Reading a nanobody's interface with a lumazine-binding protein

The starting design is a 119-residue nanobody that sits against a largely helical surface of a lumazine-binding protein from Alphaproteobacteria. Every structure and binding outcome here is computed, and nothing has been measured.

Target: MSDDYRAVAQQLKTYFNGLHYSDTVLLRRVLHPKARYVTATGEELVNLSMDEYLPIVAKRASPASRGEERKDEIVSIEFAGPKTAFAIVHCAVGERYFTDFLTFIKDRGRWQIISKVFHYDIVTGDTRKREDETCLT

Starting nanobody: QVQLVESGGGLVQAGGSLRLSCTASGRTSSIYATAWFRQAPGKEREFLATVFWDDGFTYYMDSVKGRFTISRDKGKNTVYLQMDSLKPEDTAVYYCTANEGSYSGKKYWGQGTQVTVSS

Co-folded model of the target and the binder:
């Protein structure tokens, strides 16, 4: 396993922890300041900067505080070159099951997500959902 | 079991500088990052900057980037916020925080220090 693969995998673990605990300090380590948060899953396109997305995360009760089960998975990590990678991952938040397409760049020696584009599916089961959960991943 | 104490606040004229300090005590070995927030009267608390203890990685909000510098001194368990080119809109109570890397996701807050920038 290459050093770069290990570094991206570690950033993905930090990413999953940041989401589960709604820890925006962790997320800022992984998400590049210029990153975009994008989904077309709903009726309207969502396209946010980090300054728009991260405050939303900070204001919500975390999945951890709700006792939610983690379903984190690294599906694949592919490298196009020494500073460009693409990861496909899964995670669960509330009733939503996410597939994240994460483009990484290596900037000033650090792998960070520059693009987070995702789709979610609604999973059947528990009716413990909140309106505020519809905006997060 | 972590206590954070901010200091260095005060009254300063616009264009001036202040250096805030945040000293951590107690069980600090699990703290992975320290950050600064501020809260102006009638506004929500806002994140400003963070530094990670292991490698010194830093992150700044655009509103303070280029004017504020966060740094750390591991030997003193202290994080600094150097604030230059201060503006009246920087007037706020400034809080430091420390984030624990355990499964709890616990965050510790200081009591805050007042910064007042006069025109």
């Amino acid at each position: 396993m290459s050093d770069d693969y290990r570094a991206v995998a570690q950033q993905l673990k930090t990413y999953f922890n940041g989401l589960h605990y709604s820890d925006t300090v962790l997320l800022r380590r992984v998400l590049h300041p210029k990153a975009r948060y994008v989904t077309a899953t709903g009726e309207e396109l969502v396209n946010l900067s980090m300054d728009e997305y991260l405050p939303i995360v900070a204001k919500r009760a975390s999945p951890a505080s709700r006792g939610e089960e983690r379903k984190d998975e690294i599906v694949s990590i592919e490298f196009a070159g020494p500073k460009t990678a693409f990861a496909i991952v899964h995670c669960a938040v509330g009733e939503r099951y996410f597939t994240d397409f994460l483009t990484f760049i290596k900037d000033r020696g650090r792998w960070q997500i520059i693009s987070k584009v995702f789709h979610y599916d609604i999973v059947t089961g528990d009716t413990r959902k909140r309106e505020d959960e519809t905006c997060l991943t | 079991q972590v206590q954070l104490v901010e200091s260095g606040g005060g009254l300063v004229q616009a264009g001036g500088s202040l250096r805030l300090s945040c000293t951590a005590s107690g069980r600090t070995s699990s703290i992975y990052a320290t950050a600064w927030f501020r809260q102006a009267p009638g506004k929500e608390r806002e994140f400003l900057a963070t530094v990670f203890w292991d490698d010194g990685f830093t992150y700044y909000m655009d509103s303070v980037k280029g004017r504020f510098t966060i740094s750390r001194d591991k030997g003193k368990n202290t994080v600094y916020l150097q604030m230059d080119s201060l503006k009246p809109e920087d007037t706020a109570v400034y809080y430091c925080t420390a984030n624990e890397g355990s499964y709890s996701g616990k965050k510790y807050w200081g009591q805050g220090t007042q910064v007042t920038v006069s025109s």

Numbering runs sequentially along each chain, with no antibody scheme. The nanobody's CDR2 loop lies over the target's Val25, Arg28, Arg29 and Arg110, while CDR1 and CDR3 reach Tyr21, Asp23 and Leu26. Framework residues meet the target's Arg28, Asp51 and Lys59. Every swap is in the nanobody, and each variant is compared with the parent, the best design so far.

The first variant combines A35K, F52V and F57Y. Ala35 in CDR1 grazes the target's Val25. In CDR2, Phe52 rests on Val25 and Arg29, and Phe57 on Arg28, Arg29 and Arg110. Will these swaps let the nanobody engage more strongly? Prediction: no, far less strongly. No reliable complex emerges. Adding charge and removing a ring beside hydrophobic Val25 could both hurt, but their effects cannot be separated.

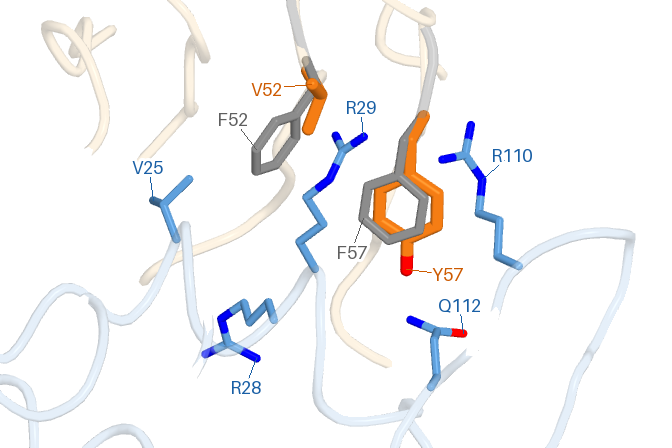
F52V and F57Y overlaid on the parent's pose near Val25, Arg28 and Arg29, with old side chains gray, new ones orange and target residues blue. Throughout, dashed lines are the polar contacts of just the one model drawn; the discussion ignores those that don't recur across predictions.

F52L alone replaces the ring lying on the target's Val25 and Arg29. Would skipping it mean missing a better binder? Prediction: no, binding declines steeply. The pose becomes uncertain. Leucine is hydrophobic too, so the site probably needs the breadth or flatness of a ring.

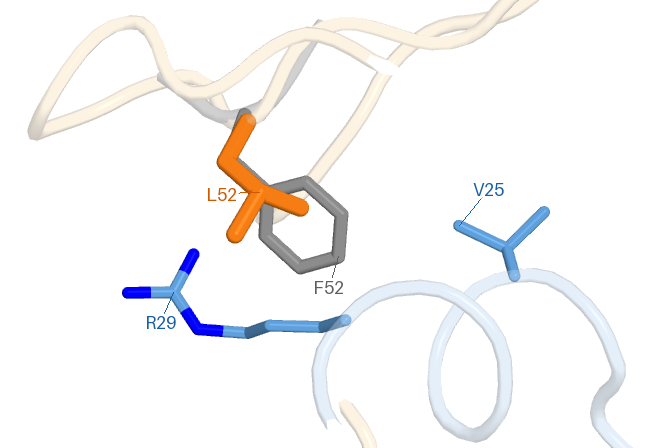
F52L overlaid on the parent's pose beside Val25 and Arg29.

F52W puts tryptophan at that same contact with Val25 and Arg29. Does it reduce binding? Prediction: no, it increases it. Trp52 keeps both partners and adds the target's Leu26, and this wider coverage plausibly explains the gain. Elsewhere, the nanobody's Tyr32 and Tyr103 pick up packing, while Thr50 loses its packing, Asp54 its salt bridge and Tyr59 its hydrogen bond. This variant becomes the parent.

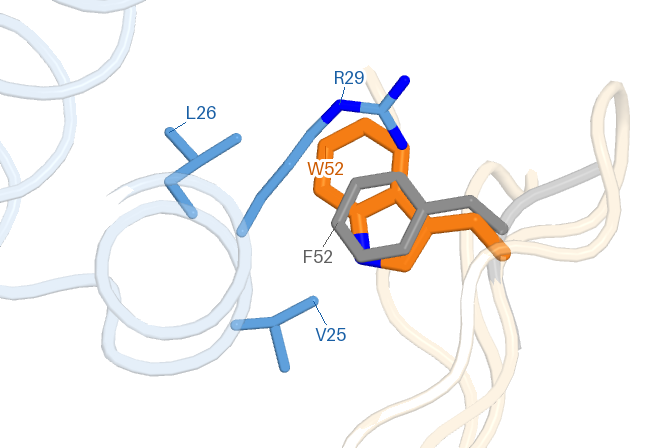
F52W with the target's Val25, Leu26 and Arg29.

Next come F57Y, Y59P and Y103D together. Phe57 lies against the target's Arg28, Arg29 and Arg110, Tyr59 in CDR2 against Arg28 and Pro33, and Tyr103 in CDR3 against Tyr21 and Leu26. Is the combination neutral for binding? Prediction: no, it is highly beneficial.

The pose shifts. Tyr57 stays on Arg29 and Arg110 and hydrogen bonds to Gln112, Pro59 only brushes Arg28, and Asp103 forms a salt bridge with Lys13. The nanobody's Asp54 regains its bridge to Arg29, Phe37 and Glu44 pack on Val25 and Lys59 respectively, and Tyr32 lets go of Asp23 and Val25. The new polar pairings may help, though no swap can take sole credit. All three carry forward.

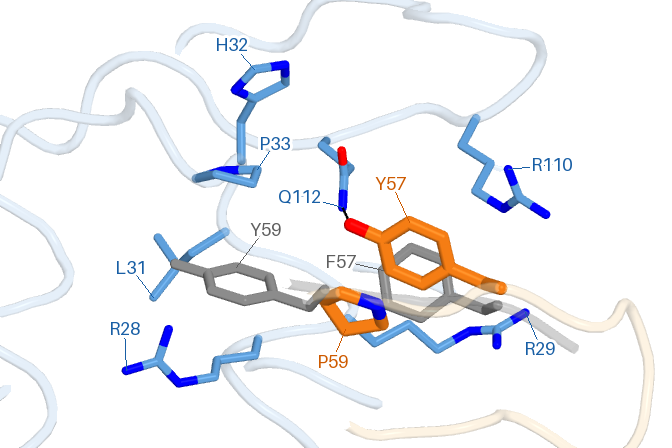
F57Y and Y59P among the target's Arg28, Arg29, Pro33, Arg110 and Gln112.

Another variant joins S30G, D54S and Y57R. Ser30 in CDR1 has no lasting contact, Asp54 pairs with the target's Arg29, and Tyr57 touches Arg29, Arg110 and Gln112. Should this count as a gain of binding? Prediction: no, it is a heavy loss. The complex cannot be placed with confidence. Removing an acid and adding a base beside target arginines may cause repulsion.

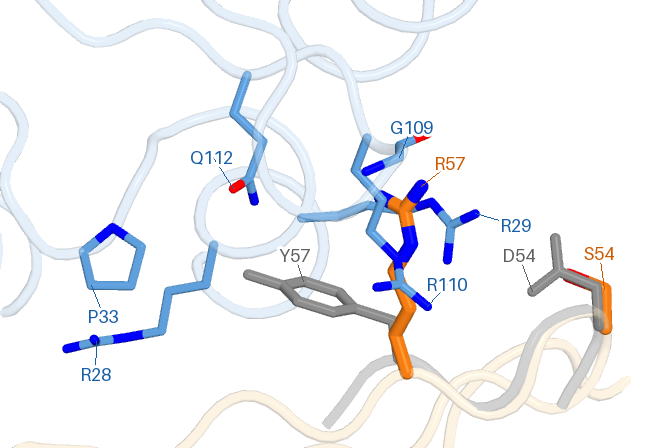
D54S and Y57R overlaid on the parent's pose near Arg28, Arg29 and Arg110.

Y32N changes a CDR1 tyrosine that leans on the target's Leu26. Will the nanobody engage more strongly? Prediction: yes, more strongly. Asn32 makes no steady contact, so the contacts do not explain the gain. The swap joins the parent.

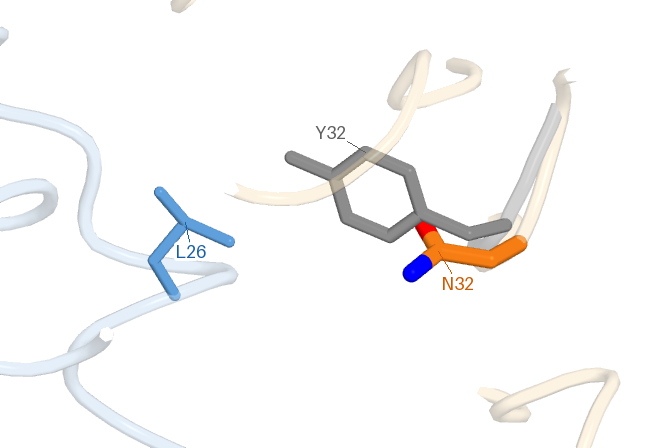
Y32N beside the target's Leu26.

Now take D55S, S102L and S104R. Asp55 in CDR2 bridges the target's Arg29 and Arg110. In CDR3, Ser102 rests on Thr14 and makes a backbone hydrogen bond to Asn17, while Ser104 skims Tyr21. Would dropping this variant cost us a better binder? Prediction: no, it binds far worse. No dependable pose remains. The missing acid is one suspect, and the bulkier CDR3 side chains are another.

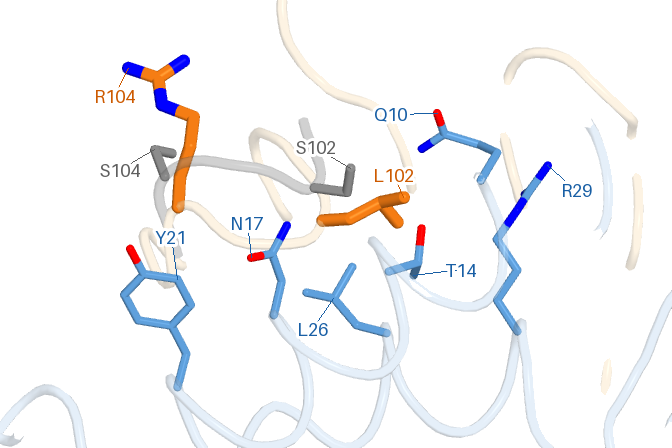
S102L and S104R overlaid on the parent's pose near Thr14, Asn17 and Tyr21.

D55I alters only the aspartate paired with Arg29 and Arg110. Does it reduce binding? Prediction: yes, severely. The model finds no convincing arrangement. Isoleucine cannot form salt bridges, which likely leaves both target arginines without their partner.

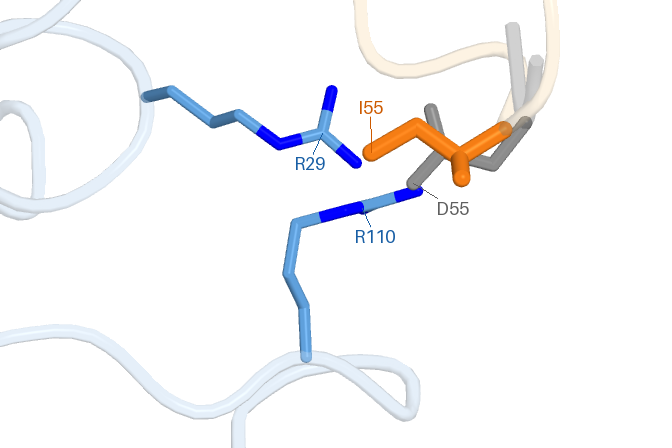
D55I overlaid on the parent's pose beside Arg29 and Arg110.

D55E lengthens the acid between those same arginines by one carbon. Is that a neutral change? Prediction: no, it is very detrimental. Again the pose is unreliable. Charge alone seems insufficient, and aspartate's shorter reach or its effect on loop shape may matter too.

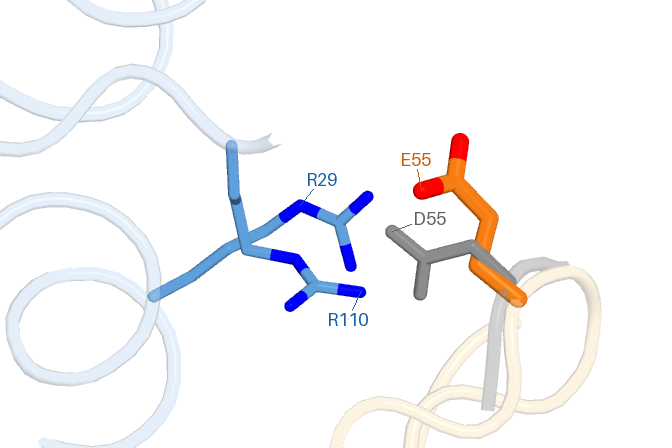
D55E overlaid on the parent's pose next to Arg29 and Arg110.

G105S adds a small side chain where CDR3 glances off the target's Tyr21. Is this a gain-of-binding variant? Prediction: no, binding is about level. Ser105 packs against Tyr21, but the contact apparently adds little, and the parent keeps glycine.

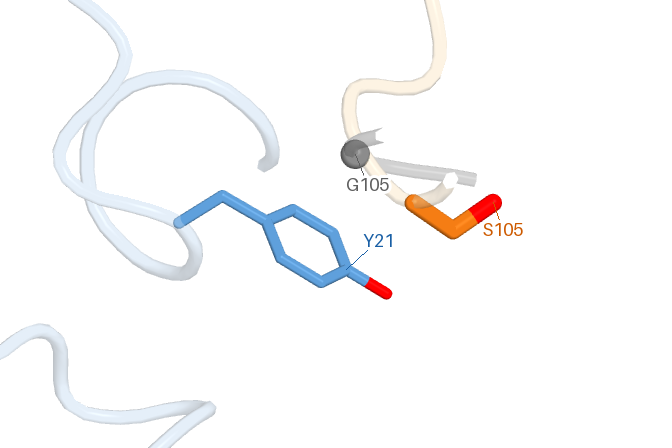
G105S beside the target's Tyr21.

W52K exchanges the ring covering the target's Val25, Leu26 and Arg29 for lysine. Will engagement be stronger? Prediction: no, much weaker. No credible complex forms. Lysine lacks the broad face that this position seems to need, and it brings positive charge toward Arg29.

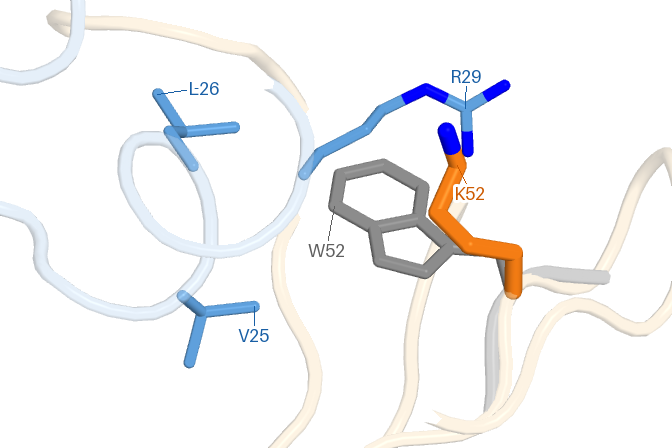
W52K overlaid on the parent's pose near Val25, Leu26 and Arg29.

Consider Y57R with S102G and K107V. Tyr57 meets the target's Arg29, Arg110 and Gln112, Ser102 meets Thr14 and Asn17, and Lys107 in CDR3 forms a salt bridge with Asp23. Would leaving this variant out mean missing an improvement? Prediction: no, binding falls sharply. Its placement is uncertain. Repulsion at Arg57, a looser loop and the removed bridge could each contribute.

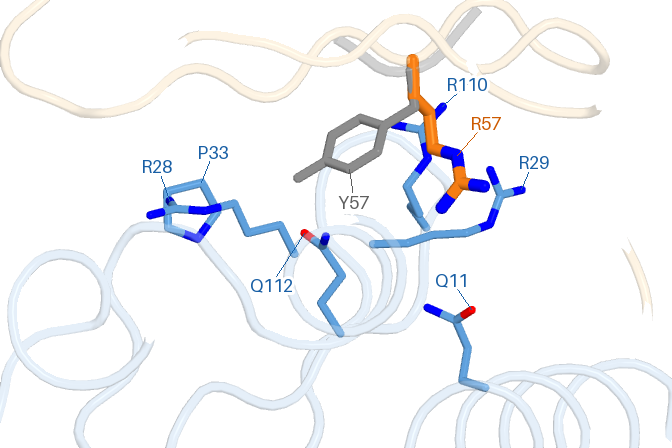
Y57R overlaid on the parent's pose among Arg28, Arg29, Arg110 and Gln112.

G101S changes a CDR3 glycine in faint contact with the target's Leu26. Does it reduce binding? Prediction: no, binding roughly holds. Ser101 finds no steady partner, and the nanobody's Glu44 loses its salt bridge to Lys59, suggesting that neither contact is decisive. The parent is unchanged.

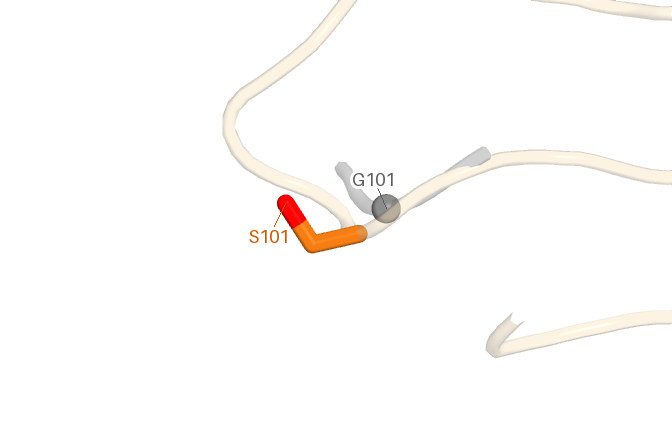
G101S, with no target residue close enough to be drawn.

T50K replaces a CDR2 threonine that just reaches the target's Val25. Is it neutral for binding? Prediction: no, it is strongly detrimental. The nanobody has no well-defined pose. A long, charged side chain probably fits poorly beside Val25, however little threonine touches it.

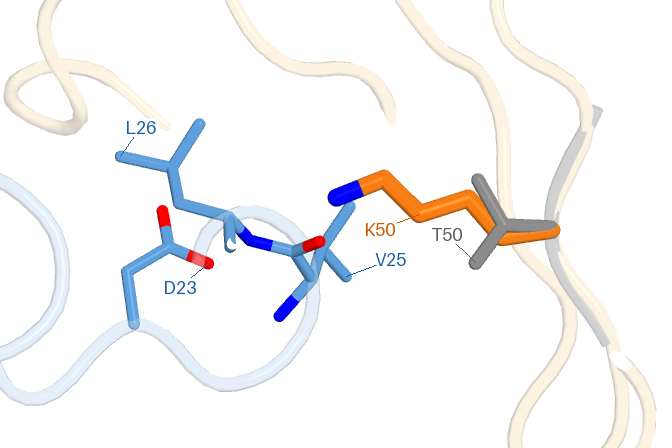
T50K overlaid on the parent's pose near Asp23, Val25 and Leu26.

D54E extends the CDR2 acid that pairs with the target's Arg29. Does it qualify as a gain of binding? Prediction: no, binding is about the same. Glu54 only grazes Arg29, so this bridge looks dispensable, at least while the negative charge remains. The parent retains Asp54.

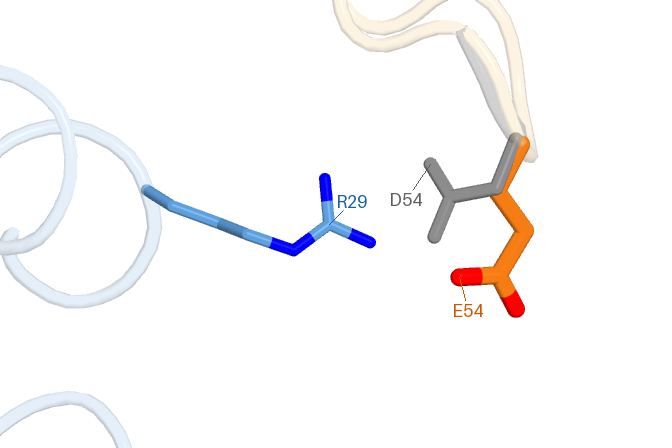
D54E beside the target's Arg29.

W52I, D55S and Y57R all fall in CDR2. Trp52 covers the target's Val25, Leu26 and Arg29, Asp55 pairs with Arg29 and Arg110, and Tyr57 touches both arginines and Gln112. Will the trio strengthen engagement? Prediction: no, it weakens it greatly. No trustworthy pose appears. Replacing Trp52 or Asp55 alone has already been costly, so Arg57 need not be the cause.

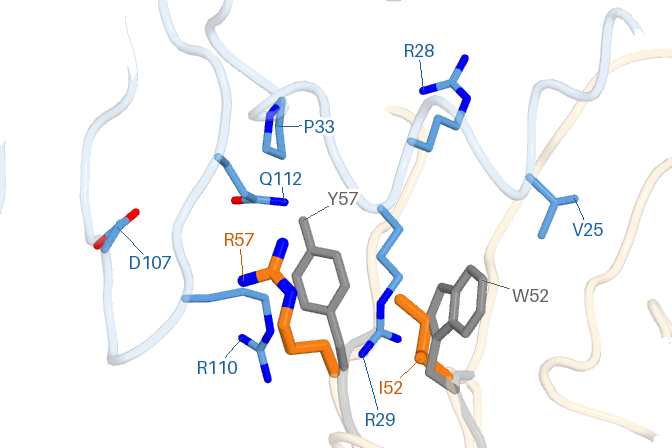
W52I and Y57R overlaid on the parent's pose near Val25, Arg29, Arg110 and Gln112.

N99W replaces a CDR3 asparagine that hydrogen bonds to the target's Asp23. Would passing it over mean missing a better binder? Prediction: no, binding declines markedly. Trp99 packs on Val25, but the hydrogen bond is gone, as is the bridge from the nanobody's Glu44 to Lys59. The extra packing seemingly cannot make up for added bulk and a lost polar partner for Asp23.

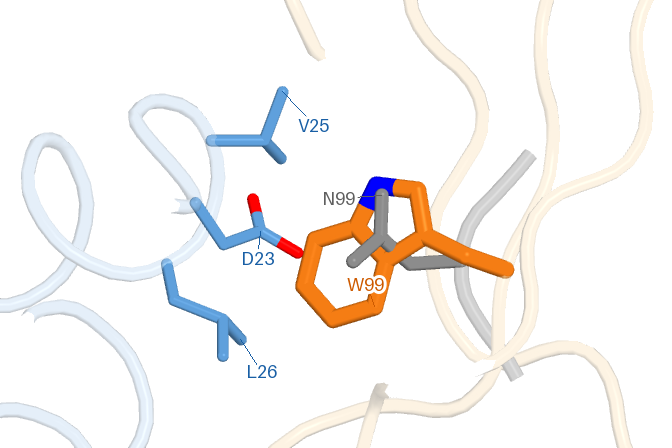
N99W with the target's Asp23, Val25 and Leu26.

The best design overall carries Y32N, F52W, F57Y, Y59P and Y103D. It is predicted to bind far better than the start, with a confidently modelled interface.

Final nanobody: QVQLVESGGGLVQAGGSLRLSCTASGRTSSINATAWFRQAPGKEREFLATVWWDDGYTPYMDSVKGRFTISRDKGKNTVYLQMDSLKPEDTAVYYCTANEGSDSGKKYWGQGTQVTVSS

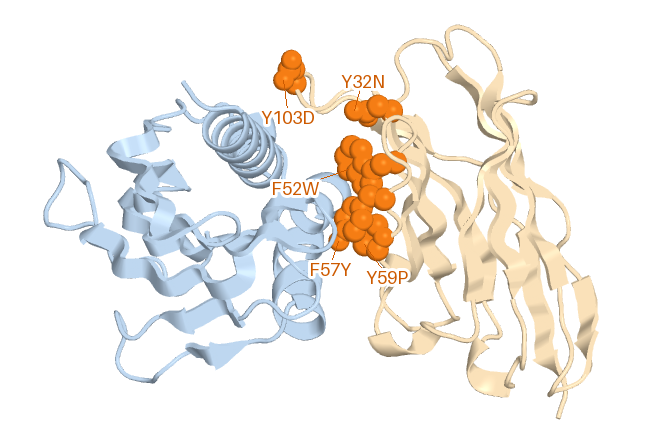
The whole final complex, with the target pale blue, the nanobody pale orange and side chains that differ from the start as orange spheres.

What does this target want from a binder? The predictions favor a broad aromatic ring at nanobody position 52, with tryptophan the best tried, covering the target's Val25, Leu26 and Arg29. They also favor aspartate specifically at 55, facing Arg29 and Arg110. Tyr57 rests on those arginines and reaches Gln112, although its benefit appears only together with Pro59 and Asp103. Position 54 accepts either acid.

In CDR3, the favored design offers Asn99 and Lys107 to the target's Asp23, and Ser102 to Thr14 and Asn17. Framework Phe37, Phe47 and Glu44 add support at Val25, Arg28 and Lys59 respectively. Asparagine is preferred to tyrosine at 32, while serine at 101 or 105 makes little difference.

The predictions argue against leucine or lysine at 52, isoleucine or even glutamate at 55, lysine at 50 and tryptophan at 99. Arginine at 57 is also suspect on this positively charged surface, though it is only ever tried alongside other swaps.